The target, an SRPBCC family protein from Chaetothyriales: MARTVIRIEEDILDHPVEQVWSLVSSFGAIQAWMRSIKWCTISGQGVGTVRTVMSMAGVQEEILEVLDNDAHCISYRIKDNPFLPMKGGFGNWKLESIGGGKTKVTWIADAEEINTDGVAAIAPIYEGFMKESIAGLKKALS

The starting binder, an antibody Fv: VH: QVQLVQSGAEVKKPGASVKVSCKASGYTSPVVVYHWVRQAPGQGLEWMGYINVLRKSTKYNEKFKGKATMTSDTSASTAYMELSSLRSDDTAVYYCARQDIMAFRNFNYWGQGTTVTVSS VL: DIVMTQSPSTLSASVGDRVTITCKASQSKHGVLAWYQQKPGKAPKLLISDADTLQSGVPSRFSGSGSGTEFTLTISSLQPDDFATYFCQQMLTDRATFGQGTKLEIK

Predicted complex (target, then binder):
């Protein structure tokens, strides 16, 4: 039952972890800093909240799975989108304070079911989207 | 730029089958869905279903389950739709339409249409 | 299933007129609403995606608006090339539904 990694993006932000976390942990507010998001609405509160997102992949629902303020970890499950070449898509953000007022961001996108051709097709797109989103995060913190 | 070229018009008798092809040329994205749309004479557009090429999965409008079969040949950049047990009310123009998933688009590329005429 | 109902079914107008076509969804769903133009004997052409996003190469006299269950297509100054049938479409991840069409006839 191994999950297949699609893309991992890491970066270092020149901001304390709690400042970065204040943006990353806000599940429904991603439109404010993710440039590729045309609109986002939410239903619910806390773990189990569903966000509906209009992005490059069309309209898609994502379910908040983990929100750990102590570990600075937020994760979400992508509700099945039959236009994508995968099932059981998942995203995870982990923030780590590395001293000097800096934060290491790690963002992992993976799936329960995706074949090699599927990974090859979408991994470059995920790379572009994830890098652009982190750049938007940096801009929003400046 | 993508262009979709469909196979030529078909005249069939009731009970026969027909397989319409839709070949893509020009720049193509690997993350694509091919839709099929029916237009009976003088009528509007009716969505029949799609095939997702990479996922190798189909979704049919309930009305066309058991009637239409959608397949693809990735090496030939071609989508197919087969209609079985043809009746006179299957007479229509059949369009293929391509949706590039990562482009915020509805059906942004269309074939020219294939006229299928069913008569005795 | 969602039913998309367009009004009017037929519209007669003169060159230079402002025309508006409406499309009502039977349910409010999070989908992508598009407008297509179809001329006789030709495939449909995508004009507007996601209710209000004008496609490249489409004249600026076309615009779209709306949300929820009610959407409109507006042509601000009708030109002779705009004689056609117009369809709305709602795209969900597992289905698509077209409106019945609006035939725009130029007087």
């Amino acid at each position: 039952m191994a999950r297949t990694v699609i893309r991992i993006e890491e970066d270092i932000l020149d901001h304390p972890v709690e400042q970065v976390w204040s943006l990353v942990s806000s599940f429904g507010a991603i439109q404010a800093w993710m440039r590729s998001i045309k609109w986002c609405t939410i239903s619910g509160q806390g773990v189990g909240t569903v966000r509906t997102v209009m992005s490059m992949a069309g309209v898609q629902e994502e379910i908040l799975e983990v929100l750990d303020n102590d570990a600075h970890c937020i994760s979400y499950r992508i509700k099945d989108n039959p236009f994508l070449p995968m099932k059981g898509g998942f995203g995870n953000w982990k923030l780590e304070s590395i001293g000097g007022g800096k934060t290491k961001v790690t963002w992992i996108a993976d799936a329960e079911e995706i074949n090699t051709d599927g990974v090859a097709a979408i991994a470059p797109i995920y790379e572009g989207f994830m890098k652009e989103s982190i750049a938007g995060l940096k801009k929003a913190l400046s | 730029q993508v262009q979709l070229v469909q196979s030529g018009a078909e005249v069939k008798k009731p009970g026969a089958s027909v397989k319409v092809s839709c070949k893509a040329s020009g720049y193509t994205s690997p993350v694509v869905v091919y839709h099929w749309v029916r237009q009976a004479p003088g009528q509007g557009l009716e969505w029949m279903g799609y095939i997702n090429v990479l996922r190798k999965s189909t979704k049919y409008n309930e009305k066309f389950k058991g009637k239409a079969t959608m397949t693809s040949d990735t090496s030939a950049s071609t989508a197919y739709m087969e209609l079985s047990s043809l009746r006179s009310d299957d007479t229509a123009v059949y369009y293929c339409a391509r949706q590039d998933i990562m482009a915020f688009r509805n059906f942004n590329y269309w074939g020219q249409g294939t006229t299928v005429t069913v008569s005795s | 299933d969602i039913v998309m109902t367009q009004s009017p079914s037929t519209l007669s107008a003169s060159v230079g007129d402002r025309v508006t076509i409406t499309c009502k969804a039977s349910q409010s769903k999070h989908g992508v609403l598009a407008w297509y133009q179809q001329k006789p004997g030709k495939a449909p052409k995508l004009l507007i995606s996601d209710a209000d996003t004008l496609q490249s190469g489409v004249p600026s006299r076309f615009s779209g608006s709306g949300s929820g269950t009610e959407f409109t297509l507006t042509i601000s100054s009708l030109q002779p090339d705009d004689f056609a049938t117009y369809f709305c479409q709602q795209m969900l991840t597992d289905r698509a539904t077209f409106g019945q069409g609006t035939k725009l006839e130029i007087k």

Binder residues carry the prefix H: for the heavy chain or L: for the light chain, numbered sequentially along each, and unprefixed residues belong to the target. All structures and outcomes here were computed by structure prediction, and no binding was measured.

The site took in a loop from N81 to K87, a smaller loop from M56 to G58, a helix bearing D117, A121, I122 and I125, and strands bearing K38, W39, T52, M54 and V59. Each variant was compared with the parent sequence, meaning the best design up to that point.

The first variant changed N to Y at position H:52. Swapped into the parent sequence, this mutation severely impaired predicted binding. H:N52, in CDR-H2, had hydrogen-bonded to the backbone of P82 and F83. With tyrosine, the binder could not be placed reliably on the target, so there were no new contacts to inspect. A bulky ring probably could not fit where the short amide had met the loop.

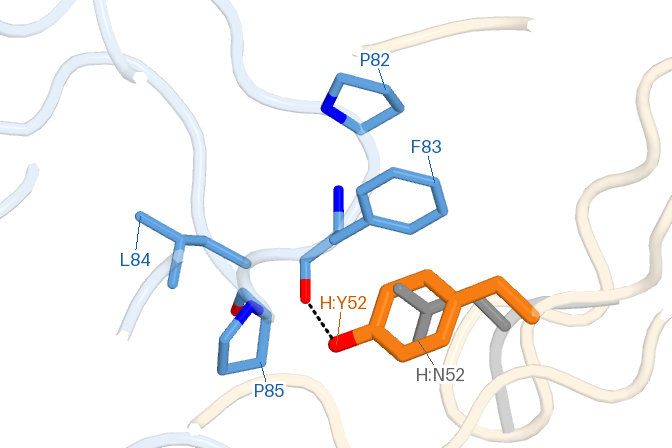
N to Y at position H:52, with the old side chain in gray, the new one in orange and target residues P82 to P85 in blue. In every panel, a dashed line is a polar contact in that particular model; only those that persist from model to model count as bonds in the text.

Compared with the parent sequence, the binder carrying F to Y at position H:104 showed essentially no change in predicted affinity. The CDR-H3 phenylalanine had rested against M54. Tyrosine also reached K38, S55 and M56, and its backbone hydrogen-bonded to that of M56. This wider reach brought no evident benefit, and the mutation was not kept.

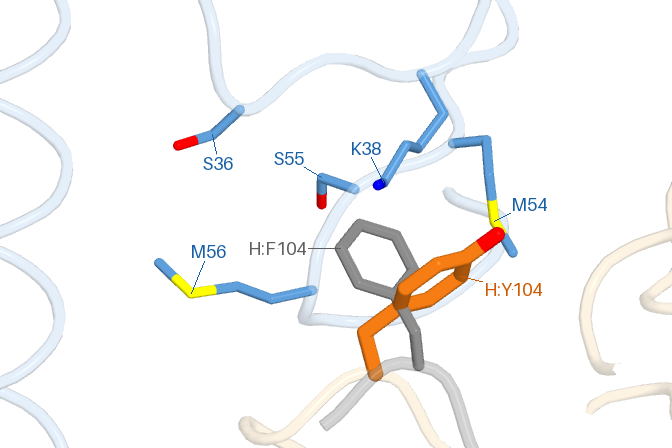
F to Y at position H:104, with target residues K38, M54, S55 and M56.

With R to M at position H:55, predicted binding went down. This CDR-H2 arginine had formed a salt bridge with D80, hydrogen-bonded to the backbone of N81, L84 and M86, and lain against P82 and the similarly charged K87. Methionine touched only P85, and L:T93 lost contact with P82. Arginine's hydrogen-bond donors, which a methionine side chain lacks, seemed to outweigh any repulsion from K87.

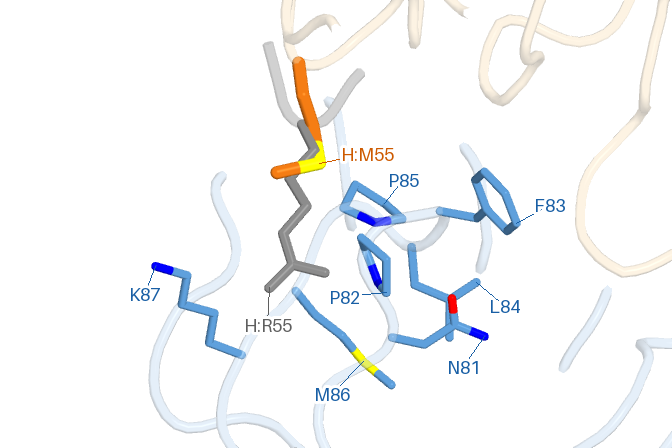
R to M at position H:55, beside the target loop from N81 to K87.

Changing V to W at position H:33 left the binder about as potent as the parent sequence in the model. The CDR-H1 valine had touched F83. Tryptophan retained that contact, hydrogen-bonded to the F83 backbone and reached P85. The binder also shifted, gaining contacts through H:P30 and H:N52 while losing those of H:V31 with A121, H:L54 with P85 and L:H30 with T52. Gains and losses may have cancelled, and valine stayed.

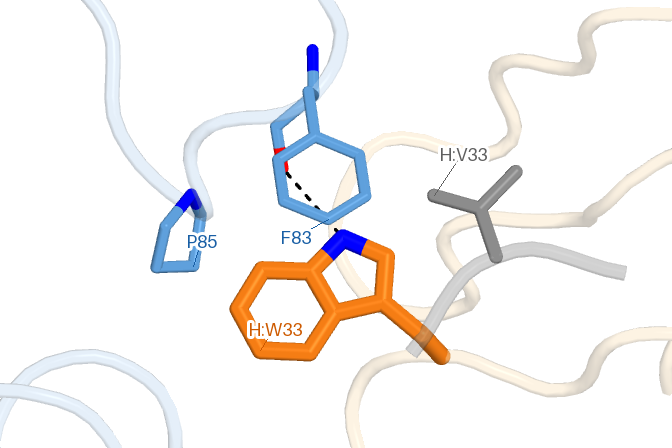
V to W at position H:33, with target residues F83 and P85.

Introduced together into the parent sequence, R to M at position H:55 and F to G at position H:104 impaired modelled binding. Methionine lay against L84 and P85 without any of arginine's polar bonds. Glycine gave up the contact with M54 but formed a main-chain hydrogen bond with M56. Because methionine alone had already been unfavorable, the loss could not be pinned on glycine. The pair was dropped.

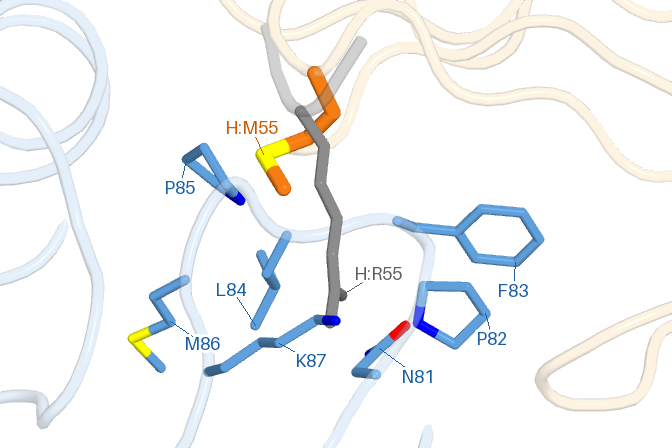
R to M at position H:55 in the double variant, with target residues N81 to K87.

Against the parent sequence, the variant with R to G at position H:55 showed a large loss of predicted affinity. No dependable arrangement of the complex emerged. Glycine removed the side chain that had bonded to the target loop, and could not offer even methionine's nonpolar surface. That, perhaps with added flexibility in CDR-H2, could explain why it fared worse than methionine.

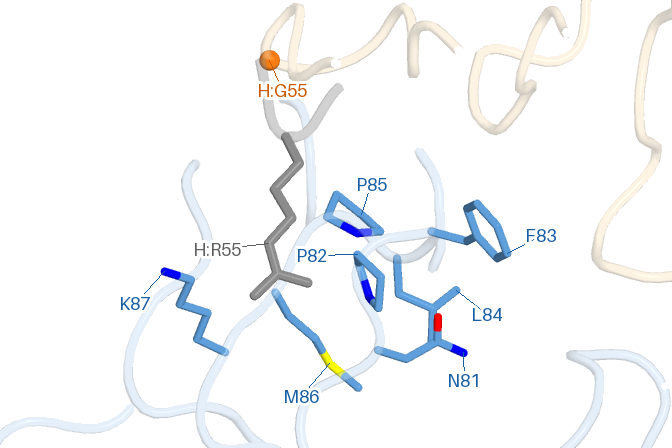
R to G at position H:55, with target residues N81 to K87.

With V to L at position H:31, predicted binding went up. Valine in CDR-H1 had reached only A121, whereas leucine touched P85, A121 and I122. The longer hydrophobic side chain probably filled space between the target's loop and helix. The salt bridge from H:R55 to D80 disappeared, suggesting that this part of arginine's role was dispensable. This variant became the parent sequence.

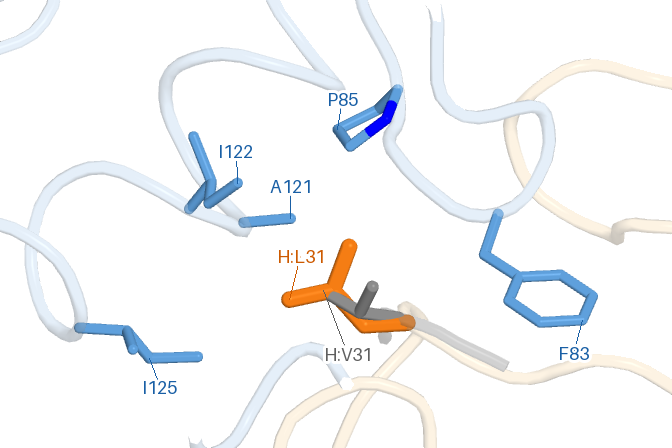
V to L at position H:31, with target residues P85, A121, I122 and I125.

Combining F to G at position H:104 with H to L at position L:30 was predicted to render the binder more potent than the parent sequence. Glycine lost the ring's contact with M54 but preserved a main-chain hydrogen bond to M56, which phenylalanine also made in this background. In CDR-L1, leucine touched T52 as histidine had. Meanwhile H:R105 settled against V59 and bonded to its backbone, possibly because CDR-H3 had more freedom. Neither mutation could be credited separately, and both were carried forward.

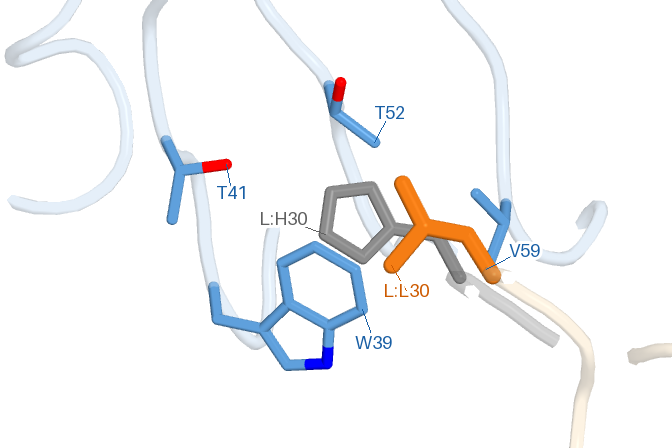
H to L at position L:30, with target residues W39, T41, T52 and V59.

Placed in this new parent sequence, L to N at position L:30 did not appreciably alter computed binding. Asparagine touched V59 in place of T52, while L:T93 gained contact with F83 and H:L54 lost contact with D117. The position apparently accepted a small polar side chain as readily as a hydrophobic one. Leucine was retained.

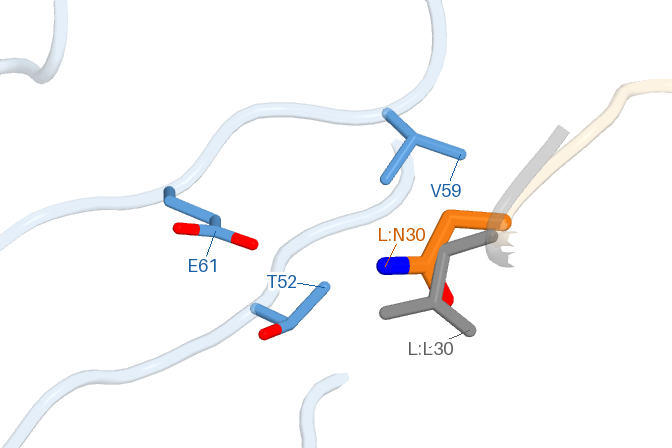
L to N at position L:30, with target residues T52, V59 and E61.

Relative to the parent sequence, the binder carrying Y to I at position H:50 showed a loss of predicted affinity. Both side chains met F83 from CDR-H2, but a branched aliphatic group may have matched that ring less well than another aromatic ring did. Backbone hydrogen bonds from H:A103 to M56 and from L:D50 to K38 were also lost, and a new contact between H:P30 and A121 did not compensate.

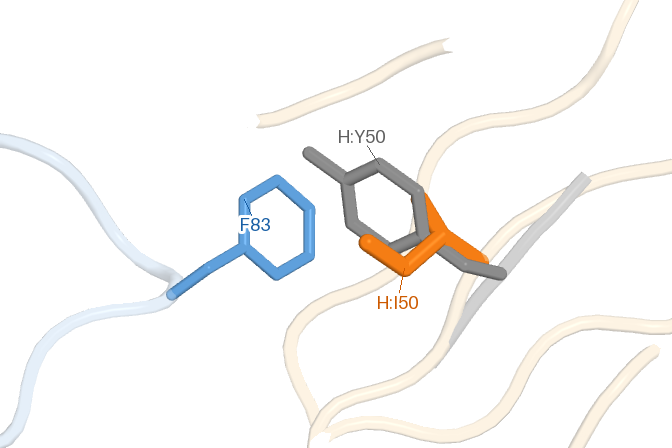
Y to I at position H:50 beside target residue F83, with the old binder laid onto the new pose.

With Q to Y at position H:99 and R to I at position H:105, predicted binding fell sharply. Both sat in CDR-H3. Tyrosine touched F83 as glutamine had, while isoleucine met only G58, giving up arginine's contacts with V59 and F83 and its bond to the V59 backbone. H:A103 lost its bond to M56, H:M102 left A57 and H:L31 left I122, although H:R55 regained its salt bridge with D80. CDR-H3 seemed less well seated, but the blame could not be divided between the mutations.

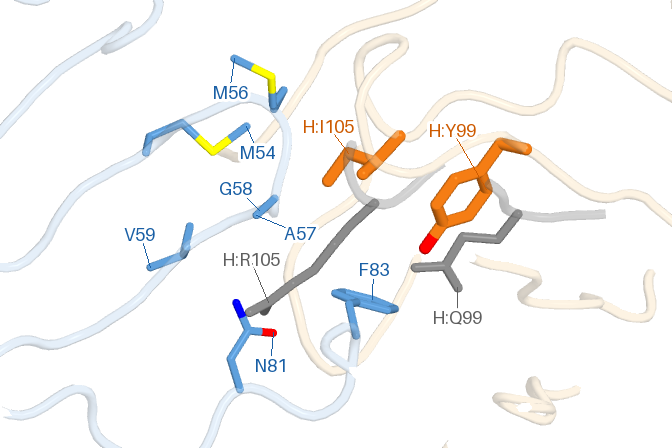
Q to Y at position H:99 and R to I at position H:105, with target residues M56 to V59 and F83.

On its own, R to K at position H:105 left the binder about as potent as the parent sequence in the prediction. Lysine kept the positive charge but made no persistent contact with the target, while L:T93 picked up F83. Arginine's contacts with V59 and F83 therefore appeared nonessential, though it remained in the parent sequence.

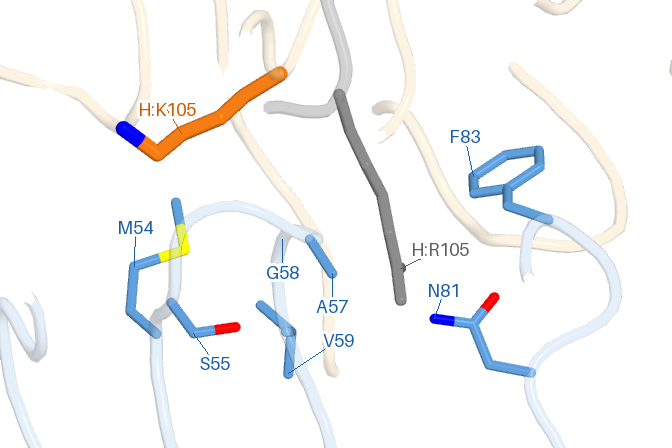
R to K at position H:105, with target residues A57, G58, V59 and F83.

Swapped into the parent sequence, S to T at position H:57 boosted predicted binding. The CDR-H2 serine had made no lasting contact, and threonine only grazed P82. Elsewhere H:R55 gained contact with P85 and L:T93 with F83, while H:R105 no longer rested on V59. The direct contact hardly explained the gain, although a beta-branched residue may have steadied CDR-H2. The mutation was carried forward.

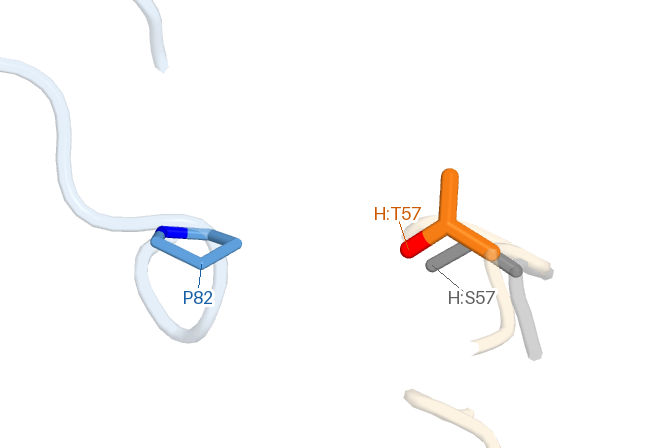
S to T at position H:57, with target residue P82.

Compared with this updated parent sequence, the variant with L to H at position H:54 showed a large loss of modelled affinity. The CDR-H2 leucine had lain against P85 and D117. Histidine kept both and added G118, but the bond from H:A103 to M56 and the contact of L:T93 with F83 disappeared. A rigid ring against the helix may have disturbed the fit farther along the interface.

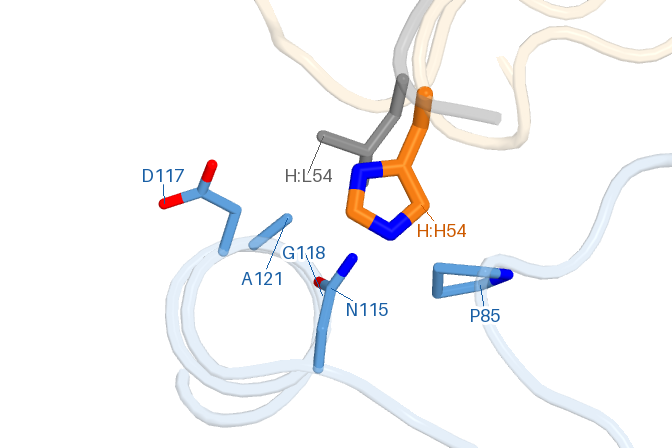
L to H at position H:54, with target residues P85, D117, G118 and A121.

With M to F at position H:102 and R to N at position H:105, predicted binding stayed about level. In CDR-H3, phenylalanine preserved methionine's contacts with M56, A57 and I125 and added L84 and I122, while H:L31 lost I122. Asparagine still touched F83 and bonded to the backbone of A57 instead of V59. The pair seemed mostly to exchange interactions for similar ones, and neither mutation was kept.

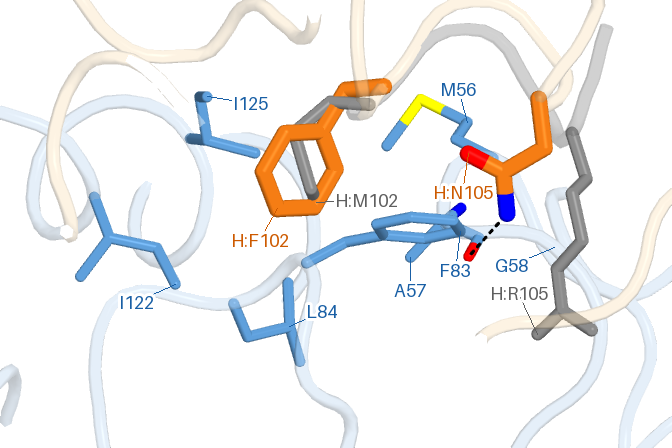
M to F at position H:102 and R to N at position H:105, with target residues M56, A57, F83, L84, I122 and I125.

Changing L to F at position H:54 was predicted to render the binder far less potent than the parent sequence. Like histidine, phenylalanine added G118 to leucine's contacts with P85 and D117. Here both H:R105 and L:T93 lost touch with F83. Since a polar ring and a hydrophobic ring had both fared badly, shape was a likelier problem than polarity.

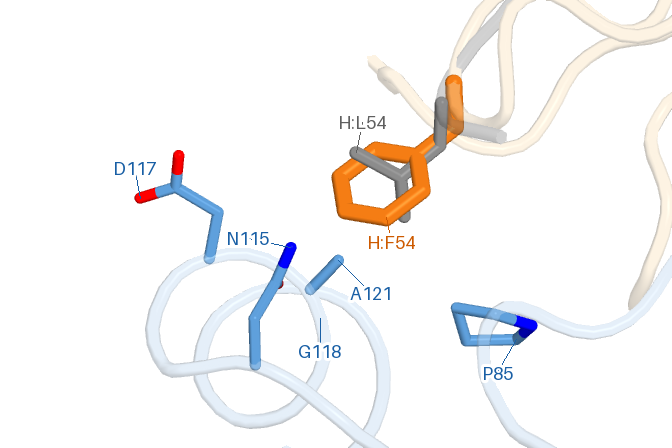
L to F at position H:54, with target residues P85, D117, G118 and A121.

Introduced into the parent sequence, D to W at position L:50 impaired computed binding. The CDR-L2 aspartate had formed a salt bridge with K38 and a hydrogen bond to W39. Tryptophan lost both, although it still lay against K38 and M54, kept a backbone hydrogen bond with K38 and reached G58. Bonds from H:N52 to P82, H:A103 to M56 and H:R105 to V59 also vanished. Extra surface, including new contacts from H:P30 and L:D94, apparently could not replace a well-placed negative charge.

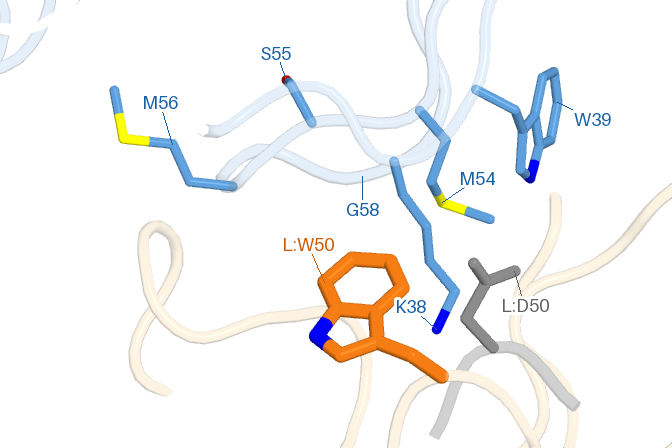
D to W at position L:50, with target residues K38, W39, M54 and G58.

The best design overall combined V to L at position H:31, S to T at position H:57, F to G at position H:104 and H to L at position L:30. It was predicted to bind far better than the starting binder, and its interface was modelled with confidence.

Its sequence: VH: QVQLVQSGAEVKKPGASVKVSCKASGYTSPLVVYHWVRQAPGQGLEWMGYINVLRKTTKYNEKFKGKATMTSDTSASTAYMELSSLRSDDTAVYYCARQDIMAGRNFNYWGQGTTVTVSS VL: DIVMTQSPSTLSASVGDRVTITCKASQSKLGVLAWYQQKPGKAPKLLISDADTLQSGVPSRFSGSGSGTEFTLTISSLQPDDFATYFCQQMLTDRATFGQGTKLEIK

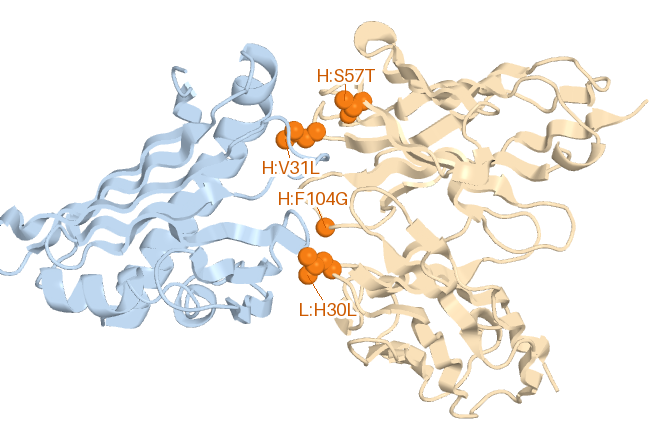
The whole final complex, with the target in pale blue, the binder in pale orange and side chains that differ from the start as orange spheres.

Taken together, the predictions favored a binder that enclosed F83 and hydrogen-bonded to the backbone of its loop. H:V33, H:Y50, H:Q99, H:I101, L:M91 and L:T93 surrounded the ring, with aromatic tyrosine preferred over isoleucine at H:50. The backbone was best served by a compact amide at H:52 and a long arginine at H:55, with threonine nearby at H:57. Between that loop and the helix, leucine suited both H:31 and H:54. Across the rest of the site, H:M102 covered M56, A57 and I125, the main chain of H:A103 and H:G104 bonded to M56, and the acidic L:D50 and L:D52 joined L:T53 in holding K38.

Positions H:33, H:104 and L:30 tolerated alternatives, as did H:105 with lysine and H:102 within a paired change. The predictions argued against tyrosine at H:52, rings at H:54, removing arginine from H:55, trading the charge at L:50 for bulk, and combining tyrosine at H:99 with isoleucine at H:105. Larger side chains often touched more of the target without improving predicted binding, so the favored designs added contact while preserving the enclosure of F83 and the backbone bonds to both loops.